User: The target is Engulfment and cell motility protein 2-like from Euteleostomi, possibly a single domain of it, and the binder is an antibody Fv.

Target sequence: MPPPPPPPDIVKVAVEWPGANAQLLEFDQKRPLVSIIKEVCDGWSLPNPEYYTLRYADGAQLYITEQTRGDIKNGTILQLAVSPVGLG

Starting design: VH: QVQLQETGGGLVQPGGSMKISCVTSGFTFSKYKMSWVRQSPGKGLEWVAEIMNKDGSYYTYYAPSVKGRFTVSRDDSQNMVYLQMNNLRAEDTGIYYCAQQSGFELALEYWGQGTTVTVSS VL: DIVLTQTPLTLPVSPGQRATISCRASQSLVSIGFNLLNWYQQKPGQPPKLLVHAASNLASGVPARFSGSGSGTDFTLTIHPVEPEDFATYYCQQNWERPWTFGGGTKLEIK

The predicted pose of the binder on its target:
Amino acid sequence: MPPPPPPPDIVKVAVEWPGANAQLLEFDQKRPLVSIIKEVCDGWSLPNPEYYTLRYADGAQLYITEQTRGDIKNGTILQLAVSPVGLG
Amino acid sequence: QVQLQETGGGLVQPGGSMKISCVTSGFTFSKYKMSWVRQSPGKGLEWVAEIMNKDGSYYTYYAPSVKGRFTVSRDDSQNMVYLQMNNLRAEDTGIYYCAQQSGFELALEYWGQGTTVTVSS
Amino acid sequence: DIVLTQTPLTLPVSPGQRATISCRASQSLVSIGFNLLNWYQQKPGQPPKLLVHAASNLASGVPARFSGSGSGTDFTLTIHPVEPEDFATYYCQQNWERPWTFGGGTKLEIK
Repeated sequence: MPPPPPPPDIVKVAVEWPGANAQLLEFDQKRPLVSIIKEVCDGWSLPNPEYYTLRYADGAQLYITEQTRGDIKNGTILQLAVSPVGLG
Repeated sequence: QVQLQETGGGLVQPGGSMKISCVTSGFTFSKYKMSWVRQSPGKGLEWVAEIMNKDGSYYTYYAPSVKGRFTVSRDDSQNMVYLQMNNLRAEDTGIYYCAQQSGFELALEYWGQGTTVTVSS
Repeated sequence: DIVLTQTPLTLPVSPGQRATISCRASQSLVSIGFNLLNWYQQKPGQPPKLLVHAASNLASGVPARFSGSGSGTDFTLTIHPVEPEDFATYYCQQNWERPWTFGGGTKLEIK
């Protein structure tokens, strides 16, 4: 069987944060996840990006990891959330 | 106040090379993505290249018309963005602008005054 | 590549009147409720200046007489009332996918 095509490098997602309007984010699969989180925090003027992570906005609210980020598709809605392990 | 200024344009023969520069001031350059956009009477405004900031690992993107021939780069310590243009063609003639990309919405918020590149035999 | 078609190419108006400039995209520019279409103004000898982002959001310092609207494939920029400093060329631009593309421009001229 031919190999599957490579995943798209950039997907468009919405990101939510309580009390703010949702924002469009280019989720670039080439960028480290910490860099994307820093960009989101900068956009909402949130200091200490190490306190935050991204998760799906659906009912399962699964957290995005470097291992699972490739599953994100165009149109996915994510939430910026305080990291459950980095409660620092 | 935000300022962007391109330099380095001029006349070049087809097949030649040229490097143009953009010096910036009045904002924290290292936080922003930068783009090059060119303008010509025949093709109007045409996005050429983009370079991400440090947090974006300085990744680059190119229009198909210039991919493989042009290289965008930046020097955050000098607040400079560059465009190396190789194997130039007549259709590369135009005014080249550098522009600062706005936050979430990807709009080109601040633009330089432009530098003219003329590719003519 | 996404083609943006602006109409009209030239729009003669008198100061005080309403100007309406159209931009039509070859595919929908909607992503998750966001319309990825921007508007720029360009005067002779100057670079483009951002007026509107995400179809309807005015850029900082842009007068309220400018407004953007539209969704999907059909977008408009409205200027009401037109002031003498508004005579310029207006461009739409999409951020749906690379390469980012611009419309061909609409020149707003004094009638």

Where does the antibody sit?

Expert: It covers target strands around Lys12 and Gln23 to Asp28, the loop containing Arg31, and a helix carrying Glu39, Asp42 and Gly43. Antibody residues are marked VH or VL and numbered sequentially along each chain; unmarked residues belong to the target. All structures and binding effects here are computed predictions, not experimental measurements.

Each variant is compared with the baseline, the best design so far, which is initially the starting design.

User: What does the replacement VL F34I do?

Expert: VL Phe34, in CDR-L1, rests against Gln23 and Leu24. Isoleucine is predicted to weaken binding. The variant has no reliably modelled pose, so its contacts are unknown. In this design, the interface may depend on the ring's broad coverage of the strand.

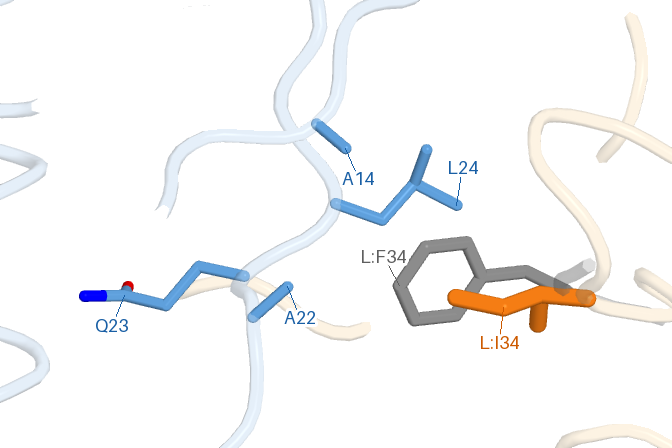
VL F34I is shown near Ala14, Ala22, Gln23 and Leu24, with the old side chain gray, the new one orange and target residues blue. Each close-up shows one of several predicted models, with close polar atoms joined by dashes; the text follows the consensus of the predictions, so the two can differ.

User: How about VL I32W, in the same loop?

Expert: VL Ile32 nestles among Val13, Ala14, Leu24, Gly75 and Ile77. With tryptophan, computed binding goes down, and the antibody's placement becomes uncertain. This largely nonpolar patch probably accommodates a compact branched side chain more easily than a bulky indole.

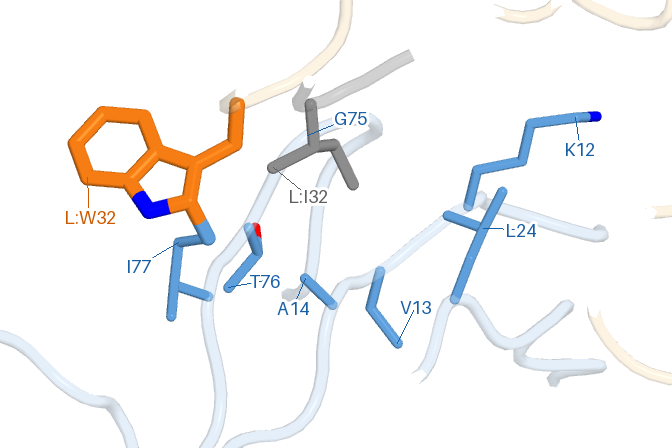
VL I32W appears among target residues including Val13, Ala14, Leu24, Gly75 and Ile77.

User: And VL L36Y?

Expert: VL Leu36, also in CDR-L1, touches Lys12 and Leu24. Tyrosine is predicted to be harmful. No dependable pose emerges, but a longer, rigid side chain may fit poorly in the space leucine occupies.

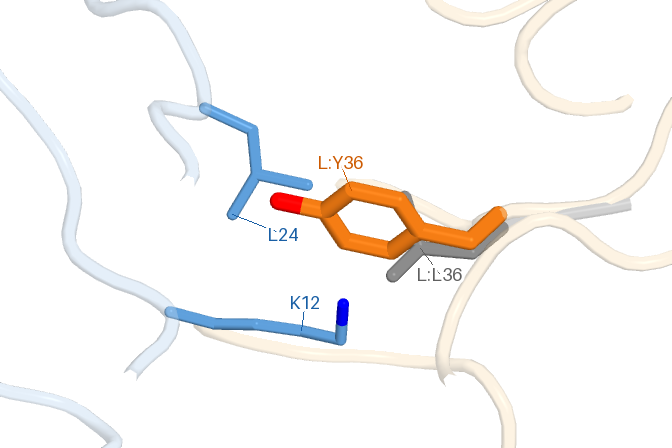
VL L36Y is overlaid on the baseline pose beside Lys12 and Leu24.

User: What happens with VL F34W?

Expert: This enlarges the ring that VL Phe34 lays against Gln23 and Leu24. It is predicted to weaken binding, and no new contacts can be assigned with confidence. Being aromatic is apparently not enough here, and the ring's size or shape may matter too.

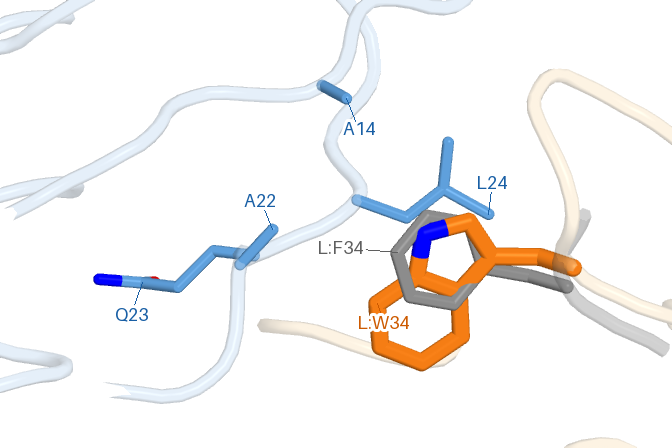
VL F34W is drawn with Ala14, Ala22, Gln23 and Leu24.

User: How does VL L36F fare?

Expert: It puts a purely hydrocarbon ring where VL Leu36 meets Lys12 and Leu24. Computed binding goes down, with no trustworthy arrangement of the complex. Since phenylalanine and tyrosine both lose ground, ring shape or bulk is a likelier cause than tyrosine's hydroxyl alone.

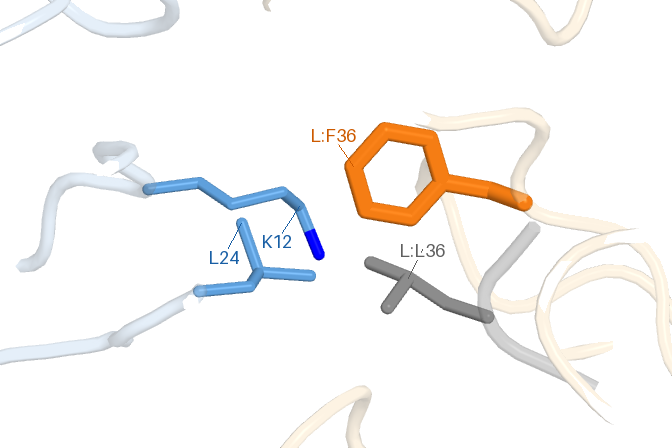
VL L36F is shown next to Lys12 and Leu24.

User: Turning to VH, what about Y59E?

Expert: VH Tyr59, in CDR-H2, lies against Lys30 and Arg31 and hydrogen-bonds to the Lys30 backbone. Glutamate is predicted to be harmful, leaving the pose unresolved. A negative charge might seem suited to these basic neighbours, but it probably cannot substitute for tyrosine's reach and flat surface.

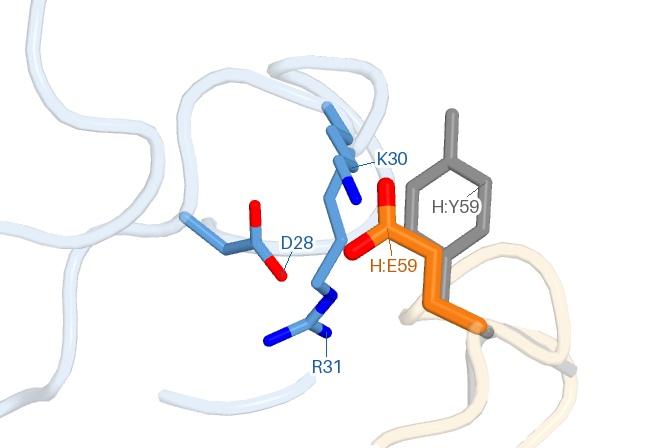
VH Y59E is superimposed on the baseline pose near Asp28, Lys30 and Arg31.

User: And VH Y59T?

Expert: Threonine keeps a hydroxyl but removes the ring that contacts Lys30 and Arg31. It is predicted to weaken binding. Its contacts cannot be read reliably, though it is plausibly too short to reach the backbone as tyrosine does. Both replacements suggest that the ring is useful here.

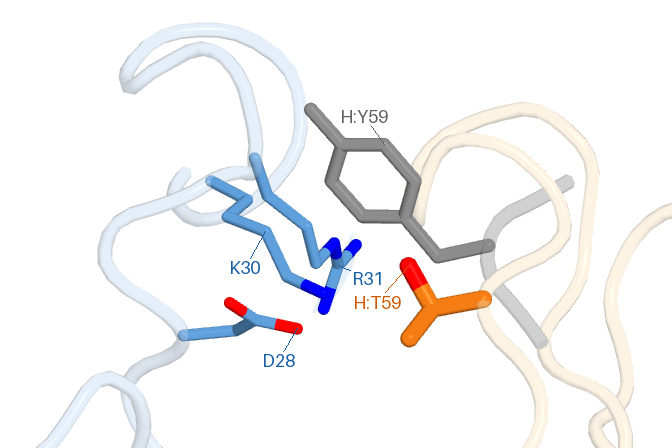
VH Y59T appears with Asp28, Lys30 and Arg31.

User: What does VH F104T do in CDR-H3?

Expert: VH Phe104 spans strand and helix, touching Gln23, Val40 and Gly43. Computed binding goes down with threonine, and the antibody finds no well-defined position. A small polar side chain would probably leave that space underfilled.

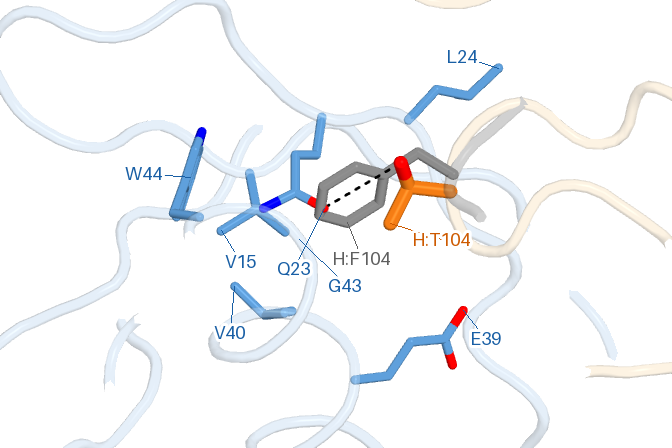
VH F104T is shown among target residues including Val15, Gln23, Val40, Gly43 and Trp44.

User: What if the replacement is hydrophobic, as in VH F104L?

Expert: Leucine offers a branched side chain where the ring meets Gln23, Val40 and Gly43. It is predicted to be harmful. Without a credible pose the reason is tentative, but hydrophobicity alone seems insufficient to replace a broad, flat ring.

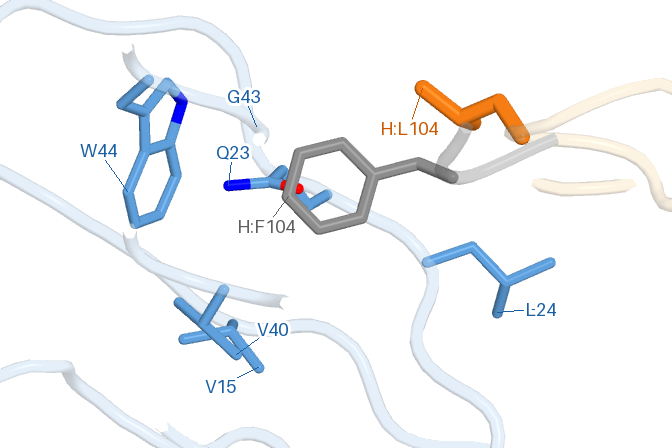
VH F104L is drawn with Val15, Gln23, Leu24, Val40, Gly43 and Trp44.

User: How about VH F104Q?

Expert: This exchanges the same ring, between Gln23 and the helix, for a flexible amide. It is predicted to weaken binding, and the resulting contacts are uncertain. Burying an amide is costly without well-placed hydrogen-bond partners, which may add to the loss of the ring's shape.

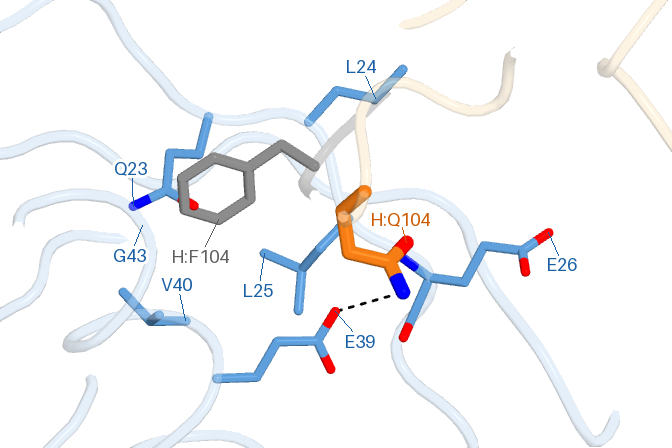
VH F104Q appears with Gln23 to Glu26, Glu39, Val40 and Gly43.

User: And VH F104R?

Expert: Arginine brings length and positive charge to the spot where VH Phe104 touches Gln23, Val40 and Gly43. Computed binding goes down, and no reliable pose shows whether it reaches the helix's acidic residues. Together, the replacements here suggest a need for phenylalanine's flat, nonpolar bulk.

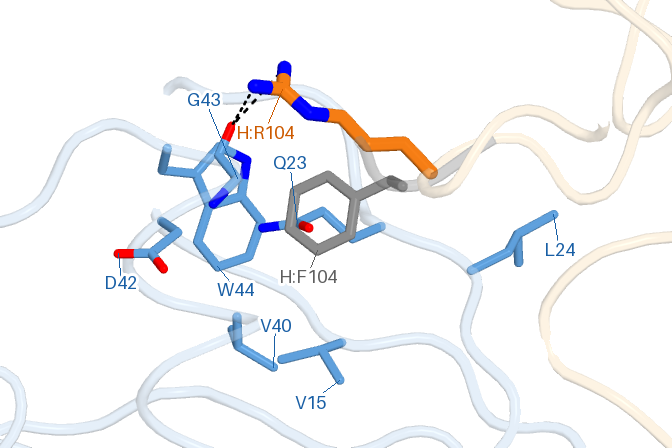
VH F104R is shown near target residues including Gln23, Val40, Asp42, Gly43 and Trp44.

User: What about the neighbouring position, with VH G103I?

Expert: VH Gly103, in CDR-H3, makes no consistent contact with the target. Isoleucine is predicted to strengthen binding greatly, and this variant becomes the baseline. The new side chain lies against Asp42 and Gly43. Because Gly43 has no side chain, it probably leaves helix surface open for isoleucine to cover, and replacing the antibody's glycine may also stiffen the loop.

Elsewhere, VH Lys31 gains a salt bridge to Asp42, VH Lys33 hydrogen-bonds to the Glu26 backbone, and VH Tyr59 reaches Pro7. VL Ile32 loses contact with Ala14, and VL Asn95 loses its backbone hydrogen bond to Lys12. Some of the benefit may therefore come from a wider resettling.

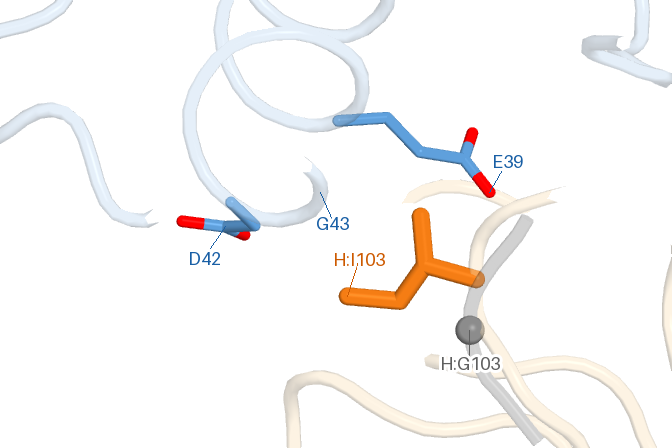
VH G103I is drawn beside Glu39, Asp42 and Gly43.

User: On that baseline, what does VL S31E do?

Expert: VL Ser31, in CDR-L1, only grazes Lys12 and Leu24. Glutamate is predicted to be helpful and is carried forward with VH G103I. It rests against Lys12. Its greater reach and opposite charge probably suit the lysine, although no salt bridge is modelled.

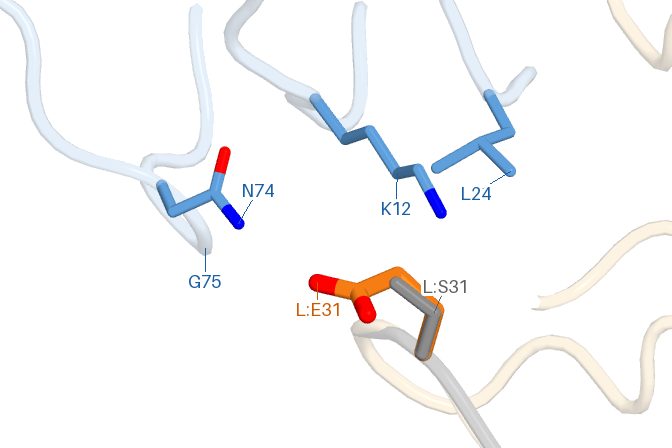
VL S31E appears with Lys12, Leu24, Asn74 and Gly75.

User: How does VH G56N fare?

Expert: VH Gly56, in CDR-H2, has no stable partner on the target. Computed binding goes up with asparagine, which joins the baseline. It hydrogen-bonds to the Asp28 backbone and to Arg31 and Glu39. An amide both donates and accepts hydrogen bonds, which likely suits this patch of mixed charge.

Meanwhile, the salt bridges from VH Lys33 to Glu39 and from VH Asp55 to Lys38 disappear. VH Asp55 no longer sits near the like-charged Asp42, but VH Lys31 approaches the like-charged Lys38, and VH Met52 gains contact with Ile10. The gains apparently outweigh the losses.

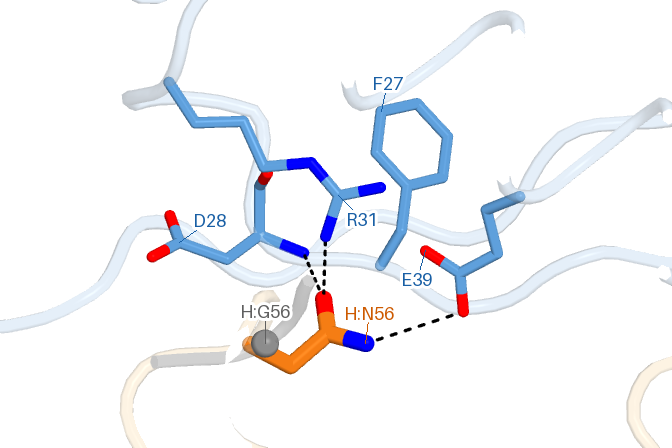
VH G56N is shown with Phe27, Asp28, Arg31 and Glu39.

User: What about VH M52H, in the same loop?

Expert: VH Met52 now leans on Ile10 and Glu26. Histidine is predicted to weaken binding, so methionine stays. The new ring only brushes those residues, and VH Tyr59 loses a contact with Pro8. Flexible, nonpolar methionine probably follows this surface better than a shorter, polar ring.

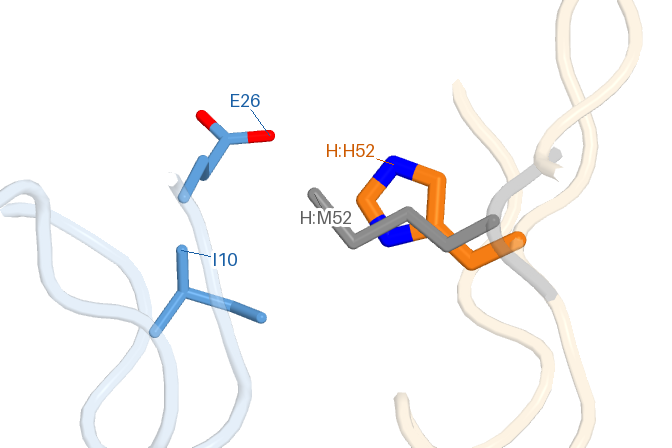
VH M52H is drawn next to Ile10 and Glu26.

User: What does VL F34I do on the current baseline?

Expert: Here VL Phe34 touches Ala14, Ala22, Gln23 and Leu24. Isoleucine is predicted to be harmless, with computed binding about level, and the baseline keeps phenylalanine. VL Ile34 retains only Gln23 and Leu24. VL Ile32 picks up Ala14 and Ile77 while letting go of Lys12, and VH Tyr59 gains Pro7.

The same replacement is predicted to be harmful in the starting design. The replacements adopted since may anchor the antibody well enough to tolerate it, though none can be singled out.

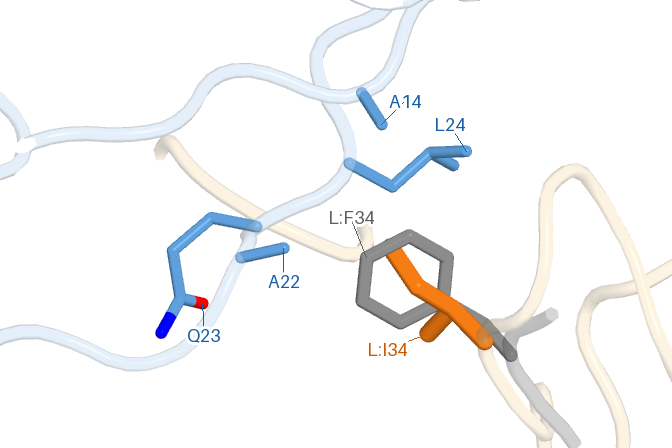
VL F34I appears beside Ala14, Ala22, Gln23 and Leu24.

User: Which design is best overall?

Expert: It is VH G103I + VL S31E + VH G56N, whose computed binding is far better than the starting design's.

Final design: VH: QVQLQETGGGLVQPGGSMKISCVTSGFTFSKYKMSWVRQSPGKGLEWVAEIMNKDNSYYTYYAPSVKGRFTVSRDDSQNMVYLQMNNLRAEDTGIYYCAQQSIFELALEYWGQGTTVTVSS VL: DIVLTQTPLTLPVSPGQRATISCRASQSLVEIGFNLLNWYQQKPGQPPKLLVHAASNLASGVPARFSGSGSGTDFTLTIHPVEPEDFATYYCQQNWERPWTFGGGTKLEIK

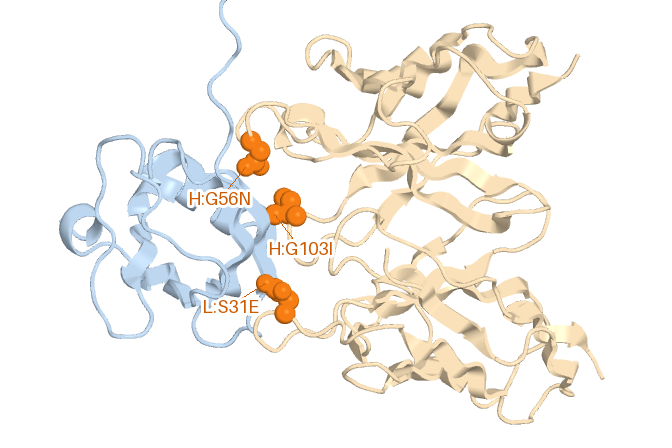
The whole final complex shows the target in pale blue, the binder in pale orange and the side chains that differ from the start as orange spheres.

User: What does this target want from a binder?

Expert: The predictions favor a hydrophobic CDR-H3 pair, with VH Ile103 against the helix at Asp42 and Gly43, and VH Phe104 among Val15, Gln23, Leu25, Gly43 and Trp44. Along the strands, they favor aliphatic VL Ile32 and VL Leu36, flexible VH Met52, and VL Phe34, where isoleucine is tolerated only in the improved design. VH Tyr59 is preferred to glutamate or threonine.

At polar patches, they favor the amide of VH Asn56 among Asp28, Arg31 and Glu39, and VL Glu31 beside Lys12. Modelled salt bridges from VH Lys31 to Asp42 and from VL Arg98 to Glu26 may also contribute, though no variant tests them directly.

The predictions argue against tryptophan at VL positions 32 and 34, aromatic rings at VL position 36, histidine at VH position 52, and trading the ring of VH Phe104 for an aliphatic, polar or charged side chain.